Designing an antibody against a Natronomonas DUF7124 protein

The target is a DUF7124 domain-containing protein from Natronomonas, possibly just one domain of it: MTDDAERITLAFELAALERLADPAGVIRDTMGWTSHLGIISDEPTHLVRKRARDYGFNPDFLPGPRSRHESLPKVKGQPEHDADRYILVAAHDDIEDAAERHGWEYRPVAEAAETAGWVLATETDDDEEHTGWP

The starting antibody Fv, numbered sequentially along each chain: VH: EVQLQQSGAELVKPGASVKLSCKASGYTFTLYGMHWVKQRPGRGLEWIGRINPNNGNTKYNEKFKSKATLTVDKPSSTAYMQLSSLTSEDSAVYYCARSKYALLPDFDYWGQGTTLTVSS VL: QAVVTQESALTTSPGETVTLTCRSSTGAVTKSHDVNWVQEKPDHLFTGLIGGTNRRTPGVPARFSGSLIGNKAALTITGAQTEDEAIYFCALLYSGVFVFGGGTKLTVL

Predicted complex (target, then binder):
Amino acid sequence: MTDDAERITLAFELAALERLADPAGVIRDTMGWTSHLGIISDEPTHLVRKRARDYGFNPDFLPGPRSRHESLPKVKGQPEHDADRYILVAAHDDIEDAAERHGWEYRPVAEAAETAGWVLATETDDDEEHTGWP
Amino acid sequence: EVQLQQSGAELVKPGASVKLSCKASGYTFTLYGMHWVKQRPGRGLEWIGRINPNNGNTKYNEKFKSKATLTVDKPSSTAYMQLSSLTSEDSAVYYCARSKYALLPDFDYWGQGTTLTVSS
Amino acid sequence: QAVVTQESALTTSPGETVTLTCRSSTGAVTKSHDVNWVQEKPDHLFTGLIGGTNRRTPGVPARFSGSLIGNKAALTITGAQTEDEAIYFCALLYSGVFVFGGGTKLTVL
């Protein structure tokens, strides 16, 4: 890490990680160049924490009791997540306007995958257990 | 200390194929994107495609989908571009270029270029 | 495919401020285009200067800055030096595909 390195806080929607074929590998890629890396979700915190463990990853932030929309300003407002840029990789487009309002650069996961060379998951018969719908 | 060392100039006949190489050093090869760019005089730069060295996933400019094939060899930290069915339109200087972040591609280091001449 | 347009040539003098622009045929240039500026010096010497619209690559002189101005991307050289005489390319990202502009030849007299 150089003195000129731009500090980046990256948030994944849980649903975006679930659309990747290798979420653990994607997390390892992003840990190499992000200052802070975490998850936002409308799912209960214990479920999000379990998924992070399944990916082999201890997030710098989790949603707590907050919705995805509430998490965006909260994470940005905390000094321990201070950064020059705030980037959201999302599965849902309903959060795009909120991301822009709170200074997060919105990246749909399919477009992020095209840019970064991440492989999207293929659906299977029983691969629907966490769809991201309340 | 980051270096991208490209293979030497190639003189080839139409209809042949060629495989150009780009050997990376001074950084962790799998954490950064590798891009290939074509330069012809008066035509500027054309982006050919990108490969994620960690998983081999590729993205191509549509113009080059049937022309170029990008691969990597992780143990040697080397990226390759094969160009097939060569014509005189493929005569150019070809560069490899590193993007600093996979998701946020910032070009930083470029190879010295490989001159390809396709001549009957 | 989108077309990215740059001035073909600009002339400046040492110590002057010069701004190069980069326009997208699809509309306003935004931060989501991840604008890159690349410098080509004689003998095919390419160096990345700016990524992400305004993020200076480590080692690039502070006189180089990137911004968005009036729906275009801009590269500003504040206090141009004779060694800044070069061709400057911008590149815009469209859904994982980069498109380069035609390049601006900057002459520093």

Every structure and outcome here is a computer prediction, and no binding was measured.

Problem: Summarise the predicted binding consequence of heavy p.Arg50Lys.

Solution: Reduced binding, so the starting design remains the incumbent. Arg50, in CDR-H2, hydrogen-bonds to the backbone of target Glu114. Lysine keeps that bond and adds target Thr115, but the pose shifts and light Asp34 loses its salt bridge to target Arg107. Positive charge alone seems insufficient.

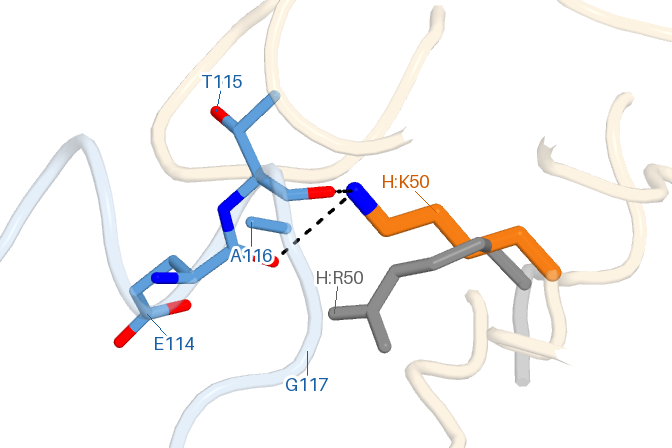
Heavy p.Arg50Lys beside target Glu114 to Gly117, with the old side chain gray, the new one orange and the target blue. Each close-up shows one of several predicted models, with close polar atoms joined by dashes; some don't hold up in repeat predictions, and the text doesn't count them.

Problem: Suppose someone swapped in heavy p.Ala102Pro. Would that be a predicted upgrade for binding?

Solution: No, more of a wash. In CDR-H3, alanine rests against target Ala116. Proline also reaches target Trp33, while heavy Asn57 slips off target Val119. The ring fits, but is not kept.

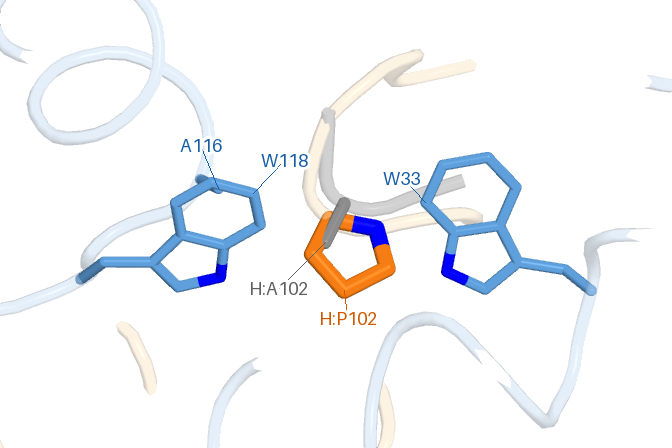
Heavy p.Ala102Pro with target Trp33, Ala116 and Trp118.

Problem: Is light p.Gly96Ser predicted to bind worse than the incumbent?

Solution: No, it is equivalent. This CDR-L3 glycine only grazes target Glu114 and Thr115. Serine lies against both and hydrogen-bonds to Glu114, yet the added contact brings no clear benefit.

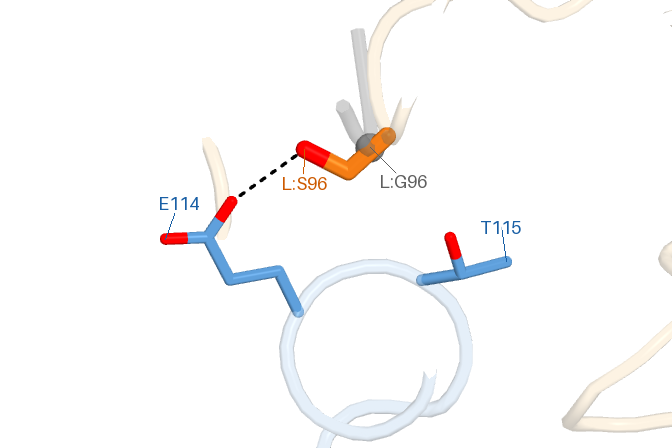
Light p.Gly96Ser with target Glu114 and Thr115.

Problem: Relative to the incumbent, would light p.Ser95Arg be expected to raise or lower binding?

Solution: Neither, most likely. Serine, in CDR-L3, skims target Glu111 and Glu114. Arginine offers the complementary charge, but merely brushes Glu114 and forms no salt bridge.

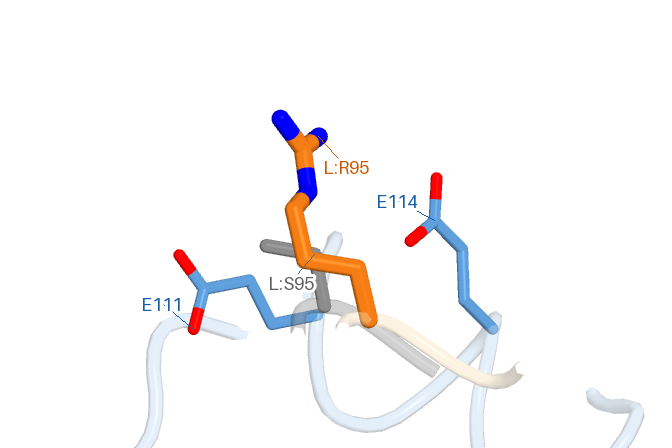
Light p.Ser95Arg with target Glu111 and Glu114.

Problem: What is the predicted binding consequence of heavy p.Tyr101Ala?

Solution: Essentially unaltered binding. The pose shifts, and alanine sits against target Trp33 as the tyrosine does. The aromatic ring of this CDR-H3 residue appears dispensable in the starting design.

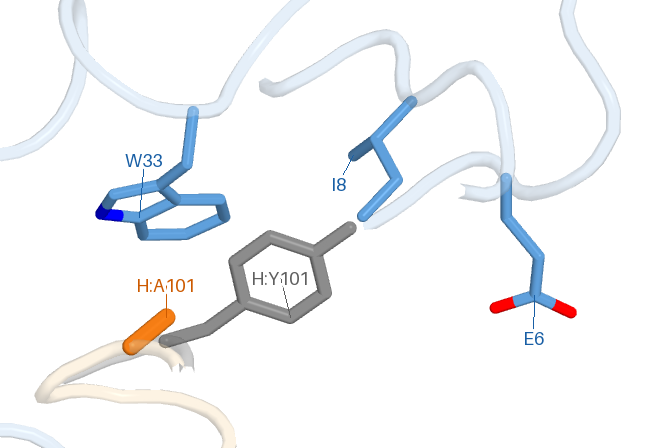
Heavy p.Tyr101Ala with target Glu6, Ile8 and Trp33.

Problem: Would swapping in heavy p.Arg50Gly be a predicted upgrade?

Solution: No, a large downgrade. Glycine removes the side chain that bonds to the backbone of target Glu114, and no reliable pose emerges. Arg50 looks like an anchor.

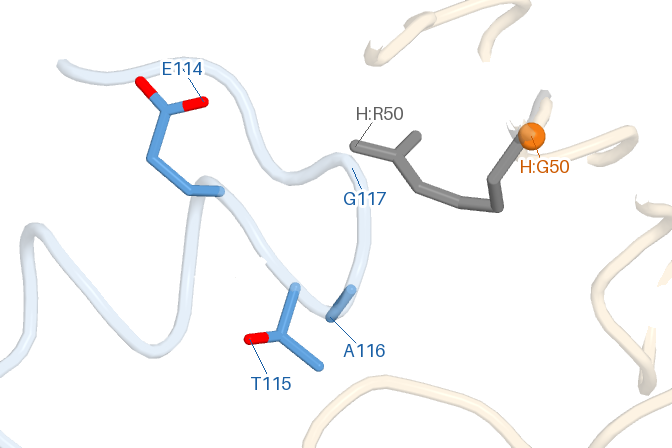
Heavy p.Arg50Gly laid onto the earlier design's pose, beside target Glu114 to Gly117.

Problem: Is heavy p.Leu103Tyr expected to bind worse than the incumbent?

Solution: Yes, far worse. This CDR-H3 leucine nestles among target Trp33, Ala112 and Trp118. With tyrosine the complex cannot be placed confidently, perhaps because the larger, polar-tipped ring does not fit that hydrophobic pocket.

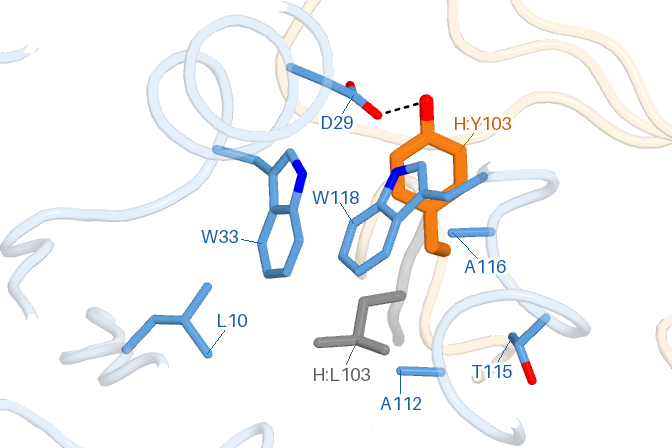
Heavy p.Leu103Tyr with target residues including Trp33, Ala112 and Trp118.

Problem: Would heavy p.Tyr101Phe/heavy p.Leu103Ala/light p.Ser32Glu be expected to raise or lower binding?

Solution: Lower it sharply, most likely, and the pose becomes uncertain. In the incumbent, both heavy residues touch target Trp33, while light Ser32 in CDR-L1 grazes target Arg107. Since position 101 tolerates alanine, shrinking Leu103 is a plausible culprit, though the trial does not isolate it.

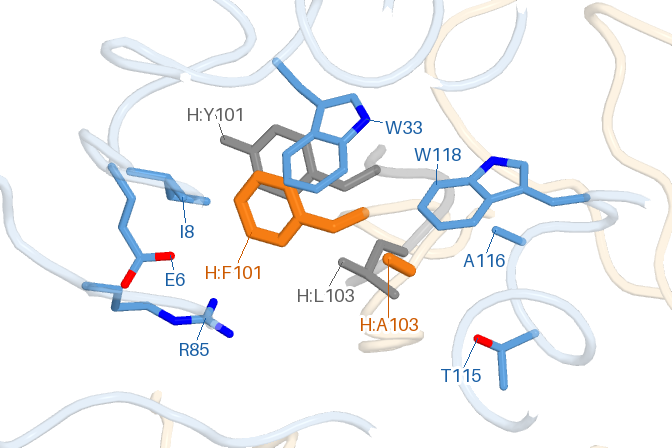
Heavy p.Tyr101Phe/p.Leu103Ala with target residues including Trp33, Ala116 and Trp118.

Problem: Summarise the predicted effect of heavy p.Leu104Tyr on binding.

Solution: Greatly reduced binding. This CDR-H3 leucine lies against Ile87 on a target strand, and tyrosine yields no trustworthy pose. There may be too little room for an aromatic ring.

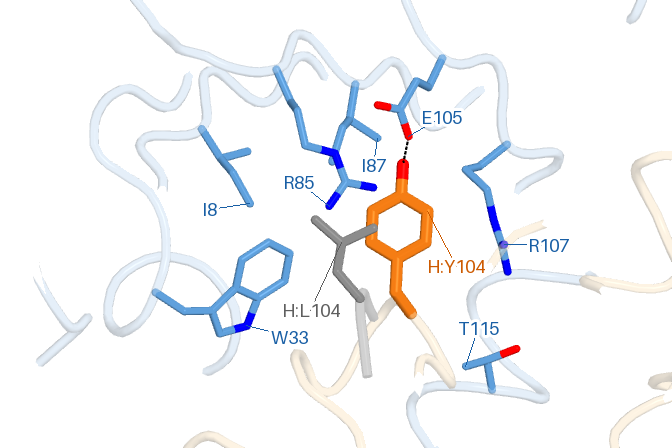
Heavy p.Leu104Tyr with target residues including Arg85, Ile87 and Arg107.

Problem: Suppose someone swapped in heavy p.Ala102Pro/light p.Asp34Tyr/light p.Ser95Tyr. Would that be a predicted upgrade?

Solution: Yes, an upgrade, and all three replacements enter the new incumbent. Heavy Pro102 keeps the contact with target Ala116. Light Tyr34, in CDR-L1, trades aspartate's salt bridge with target Arg107 for a hydrogen bond to target Arg85. Light Tyr95 settles against target Glu111, which serine only skims.

The pose shifts, giving heavy Leu103 a backbone hydrogen bond to Arg107 and heavy Asp106 a salt bridge to Arg85, while light Arg55 leaves target Glu6. Proline alone is neutral, so the tyrosines may matter, but no single replacement can claim the gain.

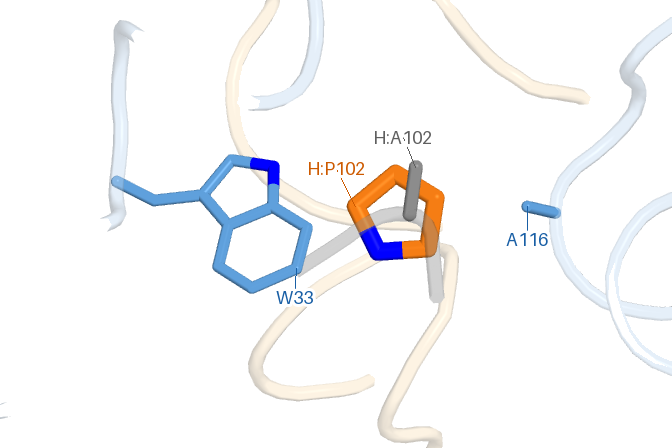
Heavy p.Ala102Pro with target Trp33 and Ala116.

Problem: Is heavy p.Arg50His predicted to bind worse than the incumbent?

Solution: Yes, it is worse. Arginine now bonds to the backbone of both target Glu114 and Thr115, whereas histidine holds only Thr115. Taken with lysine and glycine, this suggests that the site favors arginine's reach and broad hydrogen-bonding tip.

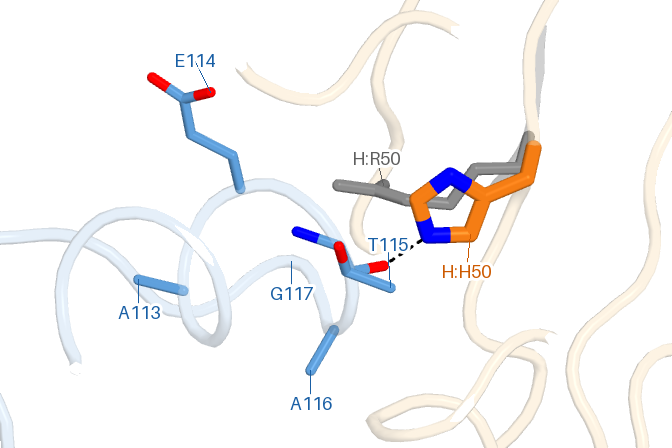
Heavy p.Arg50His beside target Ala113 to Gly117.

Problem: Relative to the incumbent, would light p.Tyr95Arg be expected to raise or lower binding?

Solution: Neither, so tyrosine stays. Arginine exchanges contact with target Glu111 for a salt bridge to target Glu114. Meanwhile heavy Lys59 loses its own bridge to Glu114, and heavy Asn52 and Asn55 let go of the target backbone. Gains and losses may cancel.

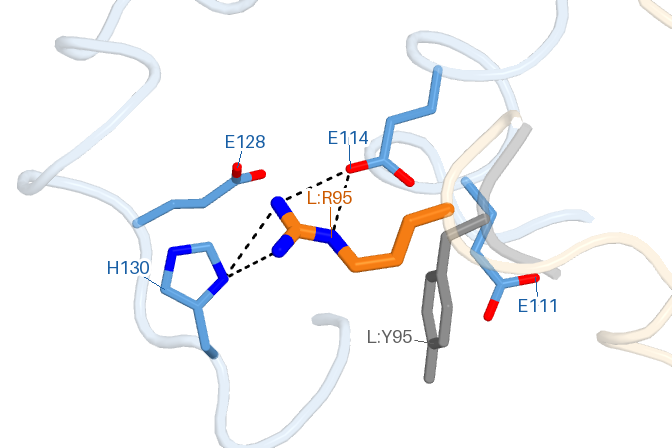
Light p.Tyr95Arg with target residues including Glu111 and Glu114.

Problem: What is the predicted binding consequence of heavy p.Leu31Phe/p.Asn55Arg/p.Asn57His?

Solution: Reduced binding. Phe31 in CDR-H1 preserves the contact with target Gly32, and His57 in CDR-H2 preserves the bond to the backbone of target Gly117. Arg55 gives up asparagine's bond to Gly117 for salt bridges with target Asp22 and Asp29, and the pose shifts. That backbone grip may be worth more than charge pairs, though the replacements cannot be separated.

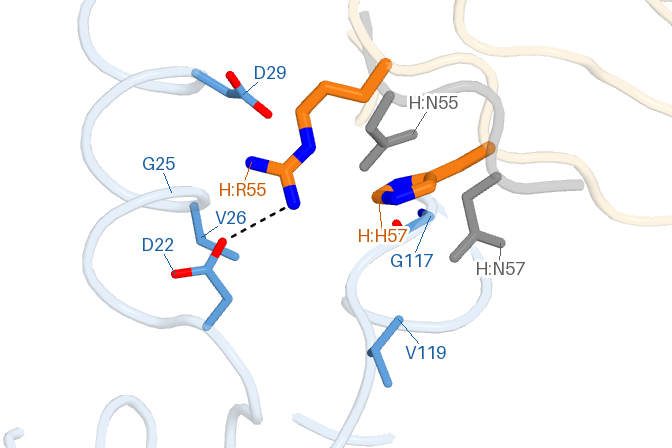
Heavy p.Asn55Arg/p.Asn57His with target residues including Asp22, Asp29 and Gly117.

Problem: Would swapping in heavy p.Tyr32Leu/p.Arg50His/p.Leu103Asp be a predicted upgrade?

Solution: No, a large downgrade, with no dependable pose. Tyr32 in CDR-H1 only brushes target Asp4, so probably has little contact to lose. Histidine at 50 is already unfavorable alone, and aspartate at 103 would put a charge between target Trp33 and Trp118, likely compounding the damage.

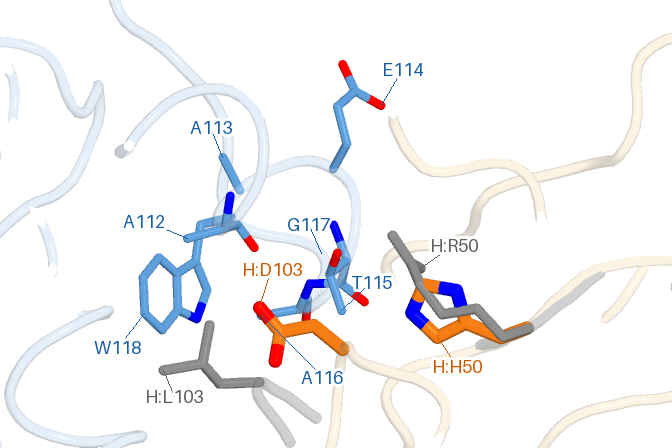
Heavy p.Arg50His/p.Leu103Asp laid onto the earlier design's pose, beside target Ala112 to Trp118.

Problem: Is heavy p.Tyr32Pro expected to bind worse than the incumbent?

Solution: No, it is far better, and becomes the incumbent. Tyrosine scarcely meets target Asp4, and proline makes no lasting target contact. The gains appear in CDR-H3, where heavy Tyr101 hydrogen-bonds to target Glu6 and heavy Pro102 reaches target Trp33. The effect seems indirect: proline may stiffen CDR-H1 or make room for the neighboring loop.

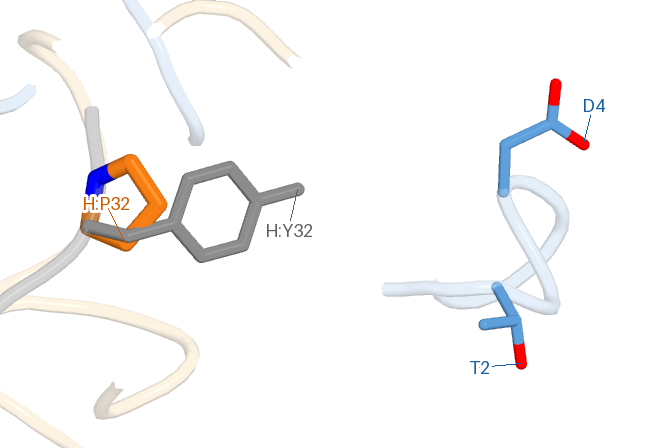
Heavy p.Tyr32Pro with target Thr2 and Asp4.

Problem: Would heavy p.Arg98Asp/light p.Arg55His/light p.Leu93Glu be expected to raise or lower binding?

Solution: Lower it, most likely. Heavy Asp98, at the base of CDR-H3, loses arginine's contact with target Met1. Light His55, in CDR-L2, eases the like-charge pairing with target Arg85 and bonds to target Glu6. Light Glu93, in CDR-L3, replaces nonpolar contact with target Thr115 by a hydrogen bond.

The pose shifts, however, and heavy Arg50 and Asn52 lose their bonds to the backbone of target Glu114 and Ala116. Those losses may outweigh the gains, though no one replacement can be blamed.

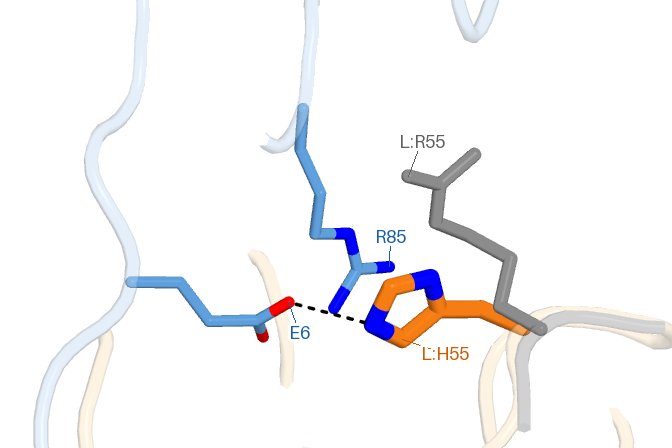
Light p.Arg55His with target Glu6 and Arg85, the old binder laid onto the new pose.

The best design overall carries heavy p.Tyr32Pro/p.Ala102Pro and light p.Asp34Tyr/p.Ser95Tyr. It is predicted to bind far better than the start, with a confidently modelled interface: VH: EVQLQQSGAELVKPGASVKLSCKASGYTFTLPGMHWVKQRPGRGLEWIGRINPNNGNTKYNEKFKSKATLTVDKPSSTAYMQLSSLTSEDSAVYYCARSKYPLLPDFDYWGQGTTLTVSS VL: QAVVTQESALTTSPGETVTLTCRSSTGAVTKSHYVNWVQEKPDHLFTGLIGGTNRRTPGVPARFSGSLIGNKAALTITGAQTEDEAIYFCALLYYGVFVFGGGTKLTVL

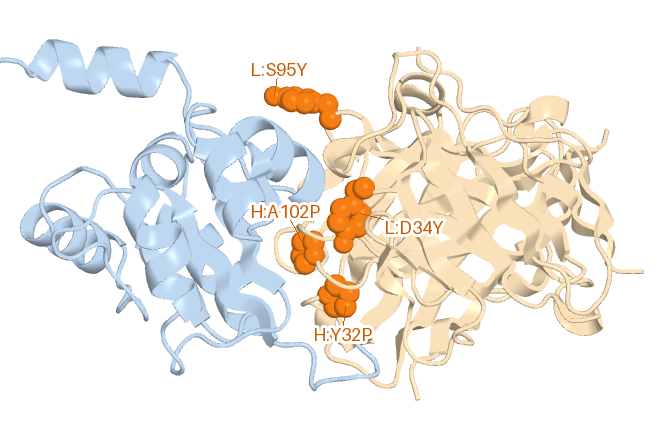
The final complex, target pale blue and binder pale orange, with side chains that differ from the start as orange spheres.

The predictions favor a hydrophobic core with a polar grip beside it. Leucine suits heavy 103, among target Trp33, Ala112 and Trp118, and heavy 104, against target Ile87. The target backbone from Glu114 to Gly117 wants hydrogen-bond donors, supplied by arginine at heavy 50 and asparagines at heavy 52, 55 and 57.

Around these, the models favor proline at heavy 32, apparently for its effect on loop shape, and, as a group, proline at heavy 102 with tyrosines at light 34 and 95, facing target Arg85 and Glu111. Light 95 also accepts arginine. The predictions argue against tyrosine at either core leucine, against replacing heavy Arg50, and probably against shrinking or charging heavy 103. New salt bridges bring no predicted benefit in the trials where the backbone grip loosens.